Interviewer: A tyrosine in a loop of the target sits among several binder side chains. What are the two proteins?

Designer: The target is an alkyl hydroperoxide reductase subunit C/thiol specific antioxidant domain-containing protein from unclassified Armatimonadota, and the binder is a nanobody. Every structure and binding outcome here is computed rather than measured.

Interviewer: The target sequence is: MRVIGVLIGSVFAYLTYNVVTLANTRGKVDPSLDFSKPRHPVTAEMAEEVKKLNLKTAKLFKLPDARGKVTNIGGAGPKPQFIYSVKKGCPCSFDAEPLMHALYKHFDGKIEFVAVTDADQKDALKWESDLRVPYSVVSNPKVEVMQEYQFPASVYCHLVDTRGVIVKRWAGYSRSYLAEMNAEMAKLLKQPVRPFDSLYAPEANTSGCSYEGYKPEFVTPN

The starting nanobody is: QVQLQESGGGLVQAGGSLRLSCAASGIDSIIFPMAWYRQTPGKQRERIAIIRFGGNIDYVDSVKGRFTISRDDAKNTMYLQMNSLIPEDTAVYYCNLLALVGDDPVTFWGRGTQVTVSS

The predicted pose of the binder on its target:
């Protein structure tokens, strides 16, 4: 029997430890730990890049999830798919998870959600278990999925229809981005838009932490 | 059963300070976001401060610089330090949080505490 309090306590203690420990370093507070502002804002350039992306379809990956079950990421399938990236130790990734969880439940599993992490299999399983993620968490330490989908940082995401076509992409999350996700998902399911409570989402558009293995594509001038 | 109890409200003169507390009980899951709302008669509840699971904090402009949200994880208690109070801050203040009930995220509200700022 696993006590829910033990799992919740572990995640809680982890976040508390990081905040308290860093706040107690001798006056040298890392600005990235100032939780009063978005640590990684979505810039105008980032927002334009995801709009102008020339990637029309989500290439299919068949990879084991954190529990060893082969999971389709992208490609055609029986349900539309929402694919987003997370990074172990990233506060923005932790904050995104309960919002993505709520959005998943809002559609009663009719949209398949997949989280892709740069963590190894063991840490991907810990992420899934500690946060009680109700859908697949896929380990991708070489960031091949993020590279193909052009996710340079965590909490990038895109919505894929049943034909494998990318309907829309986001460089992060916010109250307004979650409202867009809700509307696009309802549209794919041919359902009226139902209100989604995003009051816990950040007001400013918020992205995550960069992936070290990600290599931006450079266009050589002609 | 999750219950939220606010305390620390009362009457204070303009320019004064108050510290509100929100004690959470019956929690079987880690609190994701926690927030303070306020409501004046005839208006909708307004979220004025939020502290998220990963530590991200937002304030509405009207309280920024004057109010500070914080939490004490060992006591399952959230605080709102309210400085430089003005009569416009008079309202019922509510604690709010998102928690898992089973596998479902569910929001919970406190009963509220009155803050009255006299001129």
């Amino acid at each position: 029997m696993r006590v829910i309090g033990v799992l919740i306590g572990s995640v809680f203690a982890y976040l508390t430890y990081n905040v308290v420990t860093l706040a107690n370093t001798r006056g040298k507070v890392d600005p990235s730990l100032d939780f009063s502002k978005p640590r990684h804002p979505v810039t105008a350039e980032m927002a334009e890049e995801v709009k102008k992306l020339n990637l029309k379809t989500a290439k299919l990956f068949k990879l084991p999830d954190a529990r060893g079950k082969v999971t389709n990421i992208g490609g055609a399938g029986p349900k539309p798919q929402f694919i987003y990236s997370v990074k172990k130790g990233c506060p923005c990734s932790f904050d995104a998870e309960p919002l993505m969880h709520a959005l998943y439940k809002h559609f009663d599993g009719k949209i398949e959600f997949v989280a892709v992490t740069d963590a190894d299999q063991k840490d991907a399983l810990k992420w899934e278990s500690d946060l009680r993620v109700p859908y697949s968490v896929v380990s991708n330490p070489k960031v091949e999925v993020m590279q193909e989908y052009q996710f340079p940082a965590s909490v990038y995401c895109h919505l894929v229809d049943t034909r494998g076509v990318i309907v829309k992409r986001w460089a992060g999350y916010s109250r307004s981005y979650l409202a867009e996700m809700n509307a696009e998902m309802a549209k794919l399911l041919k359902q009226p838009v139902r209100p989604f409570d995003s009051l816990y989402a950040p007001e400013a558009n918020t992205s995550g932490c960069s992936y070290e293995g990600y290599k931006p594509e450079f266009v050589t001038p002609n | 059963q999750v219950q939220l109890q606010e305390s620390g409200g009362g009457l204070v003169q303009a320019g004064g300070s108050l510290r509100l507390s929100c004690a959470a009980s019956g929690i079987d899951s880690i609190i994701f976001p926690m927030a303070w709302y306020r409501q004046t008669p005839g208006k909708q509840r307004e979220r004025i401060a939020i502290i998220r699971f990963g530590g991200n904090i937002d304030y509405v402009d009207s309280v920024k610089g004057r109010f500070t949200i914080s939490r004490d994880d060992a006591k399952n208690t959230m605080y709102l330090q309210m400085n430089s109070l003005i009569p416009e801050d008079t309202a019922v203040y509510y604690c709010n949080l998102l928690a898992l009930v089973g596998d479902d995220p569910v929001t919970f509200w406190g009963r509220g505490t009155q803050v009255t700022v006299s001129s």

Numbering runs sequentially along each chain, not by an antibody scheme. How do they meet?

Designer: The tyrosine is target Y200. Binder P33, I50, L98 and T107 pack against it, and binder N96 hydrogen-bonds to it. CDR2's backbone bonds to target D95, while CDR3 reaches target H101, K105 and R132. Each design mutates the incumbent, the best nanobody so far.

Interviewer: In CDR1, F32 rests on target P98. What does F32→M do?

Designer: Predicted binding is about the same, so the incumbent stays. The pose shifts and methionine finds no steady partner, suggesting the ring is dispensable here.

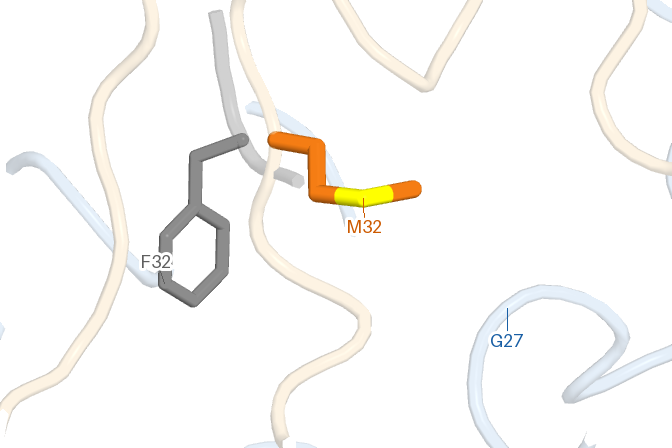
F32→M near target G27, with the old binder laid onto the new pose, the old side chain gray, the new one orange and the target blue. Dashes in these pictures mark polar contacts in a single prediction; the text goes by what most predictions agree on, which may be fewer bonds.

Interviewer: And G102→V, where CDR3's backbone hydrogen-bonds to target R132?

Designer: It is predicted to diminish binding. No reliable pose emerges, so contacts cannot explain it, though the loop may need glycine's flexibility.

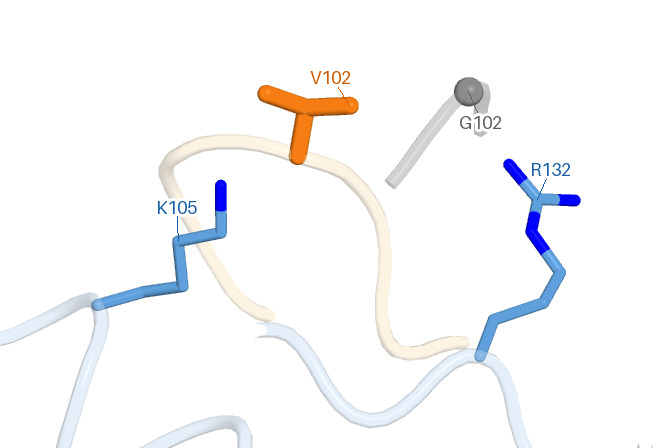
G102→V laid onto the earlier pose, with target K105 and R132.

Interviewer: Take F53→Y + D58→N in CDR2. F53's backbone bonds to target D95, and D58 grazes target P202 and E203.

Designer: This is expected to be a much weaker binder. Its placement is uncertain, and neither mutation can be blamed separately.

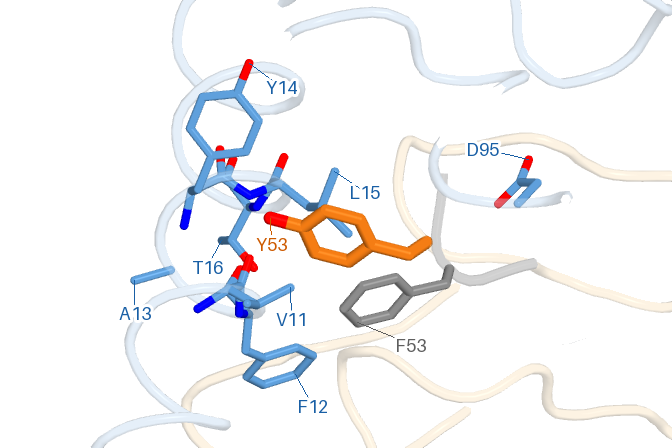
F53→Y laid onto the earlier pose, with target V11 through T16 and D95.

Interviewer: What about I30→Y + G55→V? I30 in CDR1 has no consistent contact, and G55 in CDR2 brushes target F35 and D95.

Designer: The pair is predicted to diminish binding. Both add bulk, but without a dependable pose, crowding is only a guess.

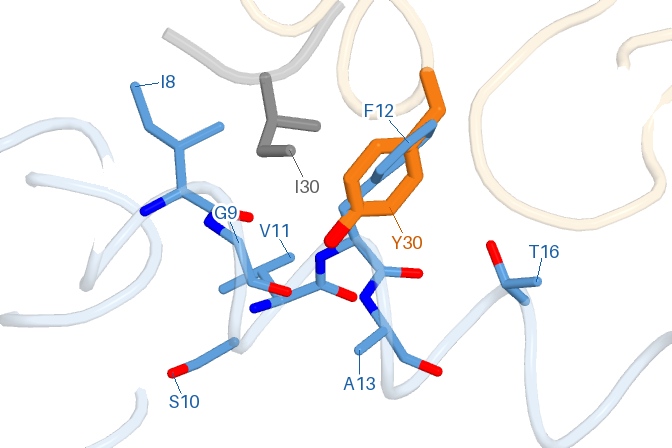
I30→Y laid onto the earlier pose, with target I8 through A13 and T16.

Interviewer: G54 in CDR2 bonds to target D95 through its backbone. How does G54→S fare?

Designer: It is predicted to boost binding greatly, and this design becomes the incumbent. In a shifted pose, serine keeps the backbone bond, adds a side-chain hydrogen bond to D95 and packs against target P91. A small hydroxyl donor probably suits the carboxylate without crowding it.

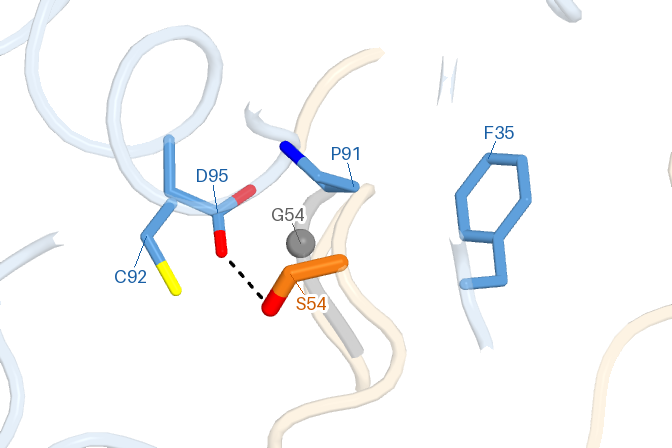
G54→S with target F35, P91, C92 and D95, the old binder laid onto the new pose.

Interviewer: P105 in CDR3 now lies against target H101. What happens with P105→F?

Designer: A far weaker binder is expected. Phenylalanine touches target P98 and H101, but the pose moves: binder I30 leaves target F94, and binder F32 leaves target P98 and L131. The larger ring may displace CDR1, or the loop may miss proline's rigidity.

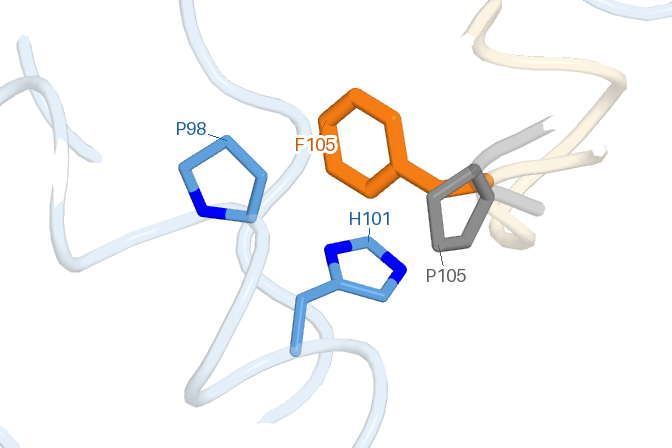
P105→F with target P98 and H101.

Interviewer: Consider D28→S + L98→A. D28 in CDR1 skims target L22 and R132, while L98 in CDR3 packs against target P98 and Y200.

Designer: Together they are predicted to diminish binding. The pose changes, serine has no stable contact, and alanine keeps Y200 but loses P98. Reduced hydrophobic packing is a plausible cause, although the mutations are not separated.

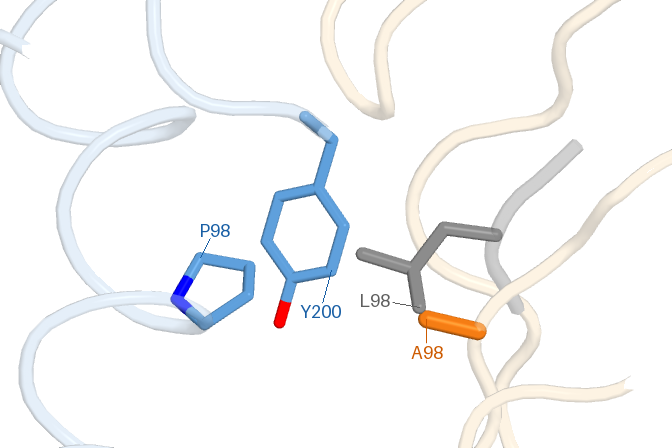
L98→A with target P98 and Y200.

Interviewer: P33 in CDR1 sits against target Y200. What of P33→G?

Designer: This design is expected to be a stronger binder and takes over as incumbent, keeping S54. The pose adjusts, and the backbones of binder G33 and N96 gain hydrogen bonds to Y200. Removing proline's ring frees a backbone NH and may let the tyrosine settle closer.

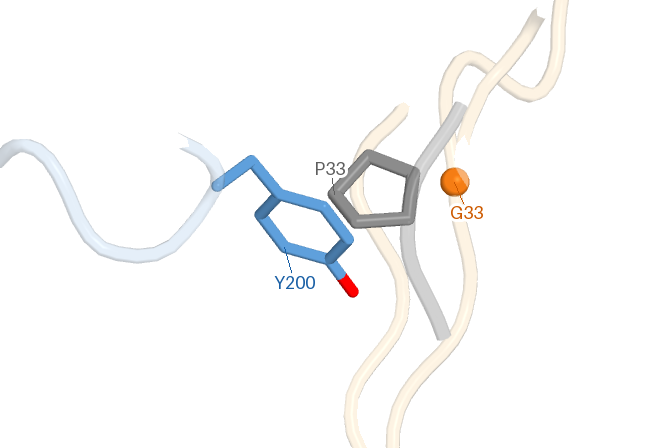
P33→G with target Y200.

Interviewer: N96 in CDR3 now bonds to target Y200 through both backbone and side chain. And N96→L?

Designer: That is predicted to diminish binding sharply. Leucine makes no lasting contact, and in the altered pose binder F53 loses its bond to target D95. Although similar in size, leucine lacks the hydrogen-bonding amide that Y200 seems to favor here.

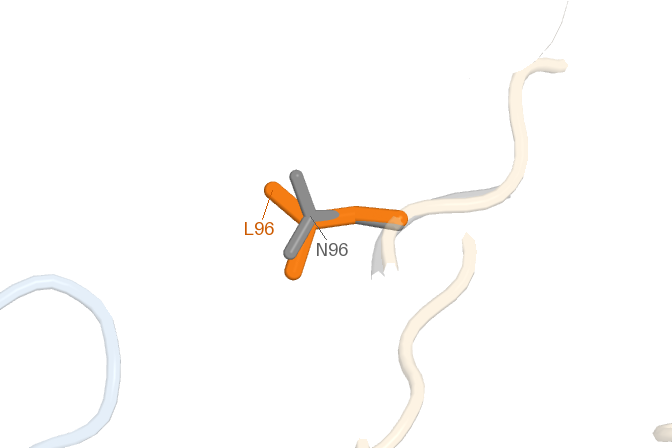
N96→L, the old binder laid onto the new pose, with no target residue close enough to draw.

Interviewer: How about G33→Y + D104→R? G33 has its backbone bond to target Y200, and D104 in CDR3 forms a salt bridge with target K105.

Designer: The expectation is a much weaker binder. The new tyrosine packs against Y200, but the pose shifts and binder N96 loses its bonds there. Arginine gives up the salt bridge and only grazes target H101. Crowding, charge reversal or both could be responsible.

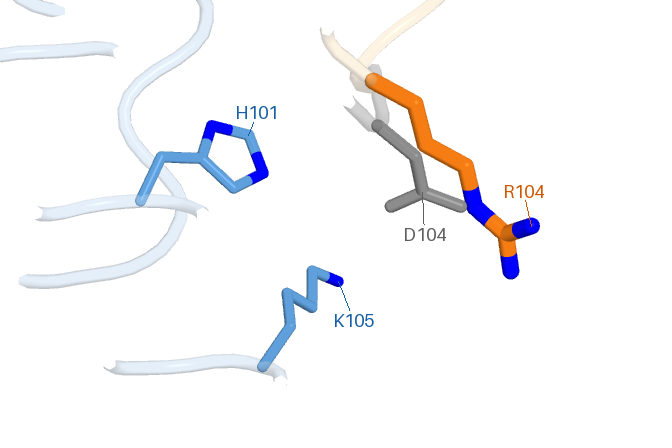
D104→R with target H101 and K105.

Interviewer: What comes of F32→S + L98→N? Both old residues contact target P98, and L98 also meets target Y200.

Designer: This combination is predicted to diminish binding. In the new pose, serine still touches P98, while asparagine retains only Y200. Since the earlier F32 mutation is tolerated, suspicion leans toward losing leucine, without proof.

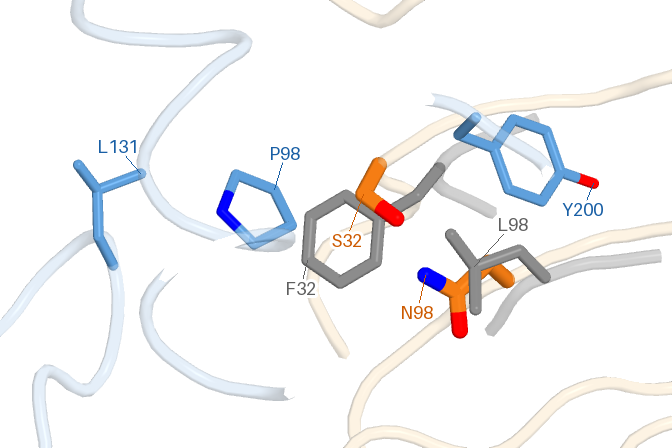
F32→S + L98→N with target P98, L131 and Y200.

Interviewer: And N56→S + I57→T in CDR2? N56 lightly touches target F35, R39 and D95, while I57 has no steady partner.

Designer: They are predicted to boost binding, and join G33 and S54 in the incumbent. Serine merely brushes D95 and threonine has no regular contact, so their own contacts explain little. The benefit may come from the shifted pose, where binder D28 gains a hydrogen bond to target R132, binder D58 to target E203, and binder L97 to target Y200, although G33's bond goes.

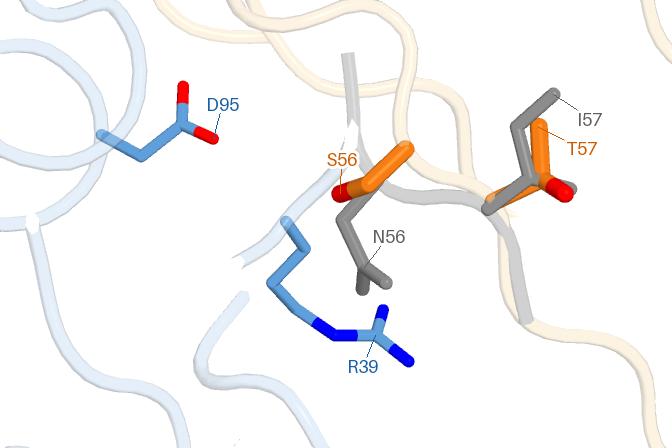
N56→S + I57→T with target R39 and D95, the old binder laid onto the new pose.

Interviewer: Binder L98 now contacts target P98, L199 and Y200. What does L98→M give?

Designer: A weaker binder is expected. Methionine holds only Y200. Alanine and asparagine also miss P98, so leucine's branched, hydrophobic shape seems best at spanning the target's helix and loop.

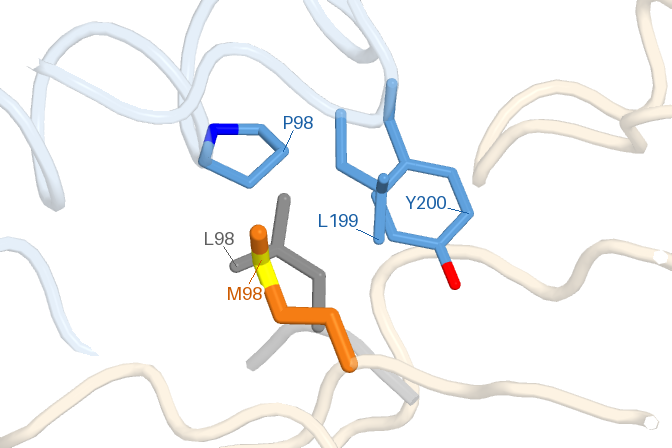
L98→M with target P98, L199 and Y200.

Interviewer: Binder S54 packs against target P91 and bonds to target D95. How does S54→N compare?

Designer: It is predicted to diminish binding severely. The pose moves, asparagine trades those contacts for packing against target F94, and binder F53 also loses D95. The amide is probably too large for the space that serine's hydroxyl fits.

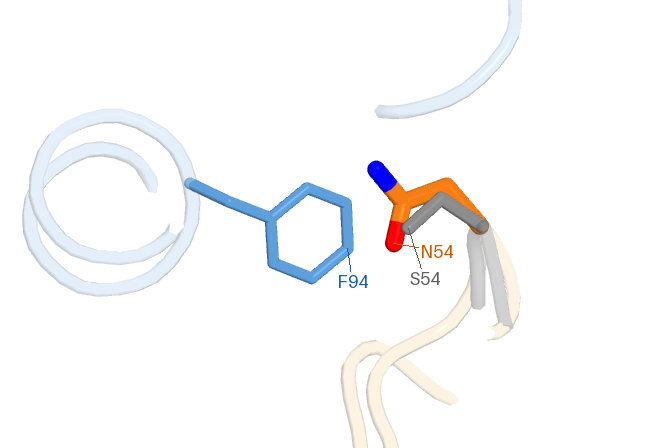
S54→N with target F94, the old binder laid onto the new pose.

Interviewer: T107 in CDR3 now just skims target L199 and Y200. What about T107→D?

Designer: This design is expected to be a far weaker binder. Aspartate lands near target D197, and the shifted pose loses hydrogen bonds to target R132 and D95 from binder D28 and F53, respectively. Repulsion between the negative charges is the likely cause.

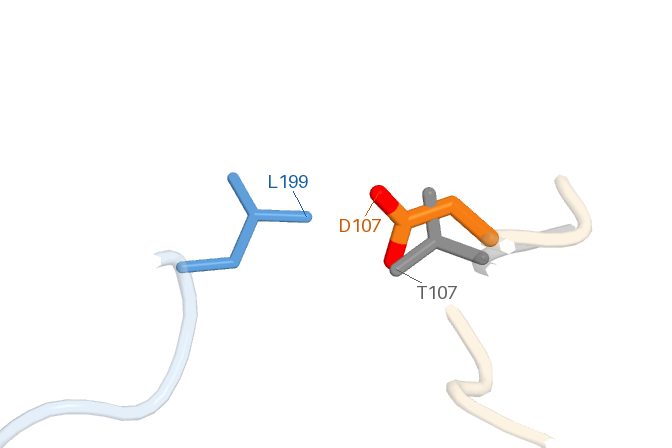
T107→D with target L199, the old binder laid onto the new pose.

Interviewer: L97 in CDR3 bonds to target Y200 through its backbone. And L97→A?

Designer: Predicted binding is essentially unchanged, and the incumbent stands. Alanine makes the same bond, which suggests the main chain matters more than the side chain here.

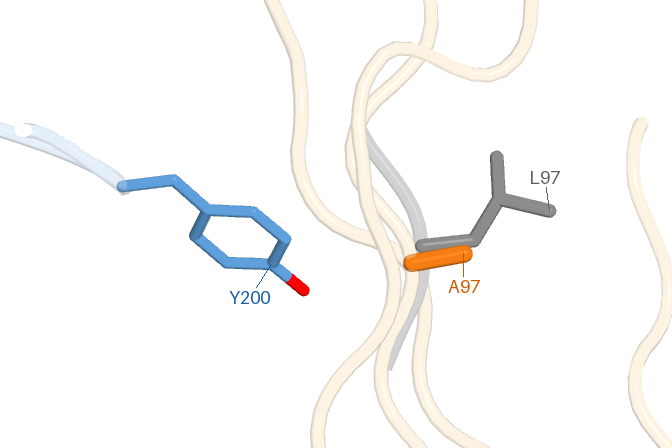
L97→A with target Y200.

Interviewer: Take F53→L + P105→F. F53 packs against target F94 and bonds to D95, while P105 contacts target P98, H101, A102 and L199.

Designer: The pair is predicted to diminish binding. In a changed pose, leucine meets target V29, L33 and F94 but lacks the D95 bond. Phenylalanine keeps only P98 and H101, and binder D103 loses its salt bridge to target K105. P105→F may again be responsible, but leucine's share is unclear.

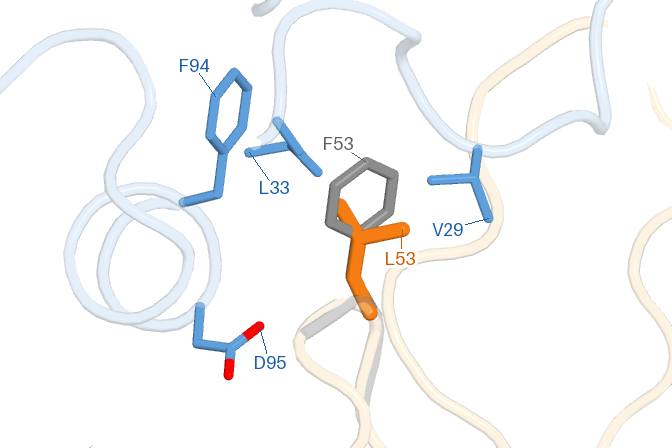
F53→L with target V29, L33, F94 and D95, the old binder laid onto the new pose.

Interviewer: Which design is best overall?

Designer: The one carrying P33→G + G54→S + N56→S + I57→T. It has a confidently modelled interface and is expected to be a much stronger binder than the start. Its sequence is: QVQLQESGGGLVQAGGSLRLSCAASGIDSIIFGMAWYRQTPGKQRERIAIIRFSGSTDYVDSVKGRFTISRDDAKNTMYLQMNSLIPEDTAVYYCNLLALVGDDPVTFWGRGTQVTVSS

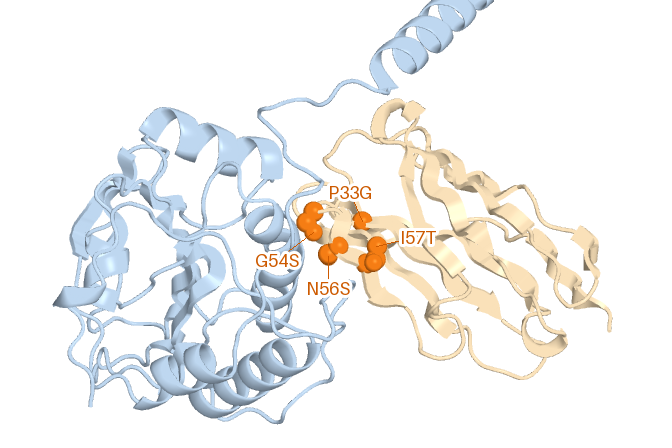
The whole final complex, target pale blue and binder pale orange, with side chains that differ from the start as orange spheres.

Interviewer: So what does this target want from a binder?

Designer: Around target Y200, the predictions favor glycine at binder position 33, a hydrogen-bonding asparagine at 96, and leucine at 98 reaching across to target P98. At target D95, they favor the backbone bonds of binder F53 and S54, plus S54's small hydroxyl. Binder S56 and T57 are favored as a pair.

Along CDR3, they favor keeping G102 beside target R132, compact P105 against the helix, and probably acidic D103 and D104 facing target K105. Binder position 32 tolerates methionine, and 97 tolerates alanine. The predictions argue against added bulk at binder 54, 102 or 105, a hydrophobic replacement at 96, and a negative charge at 107.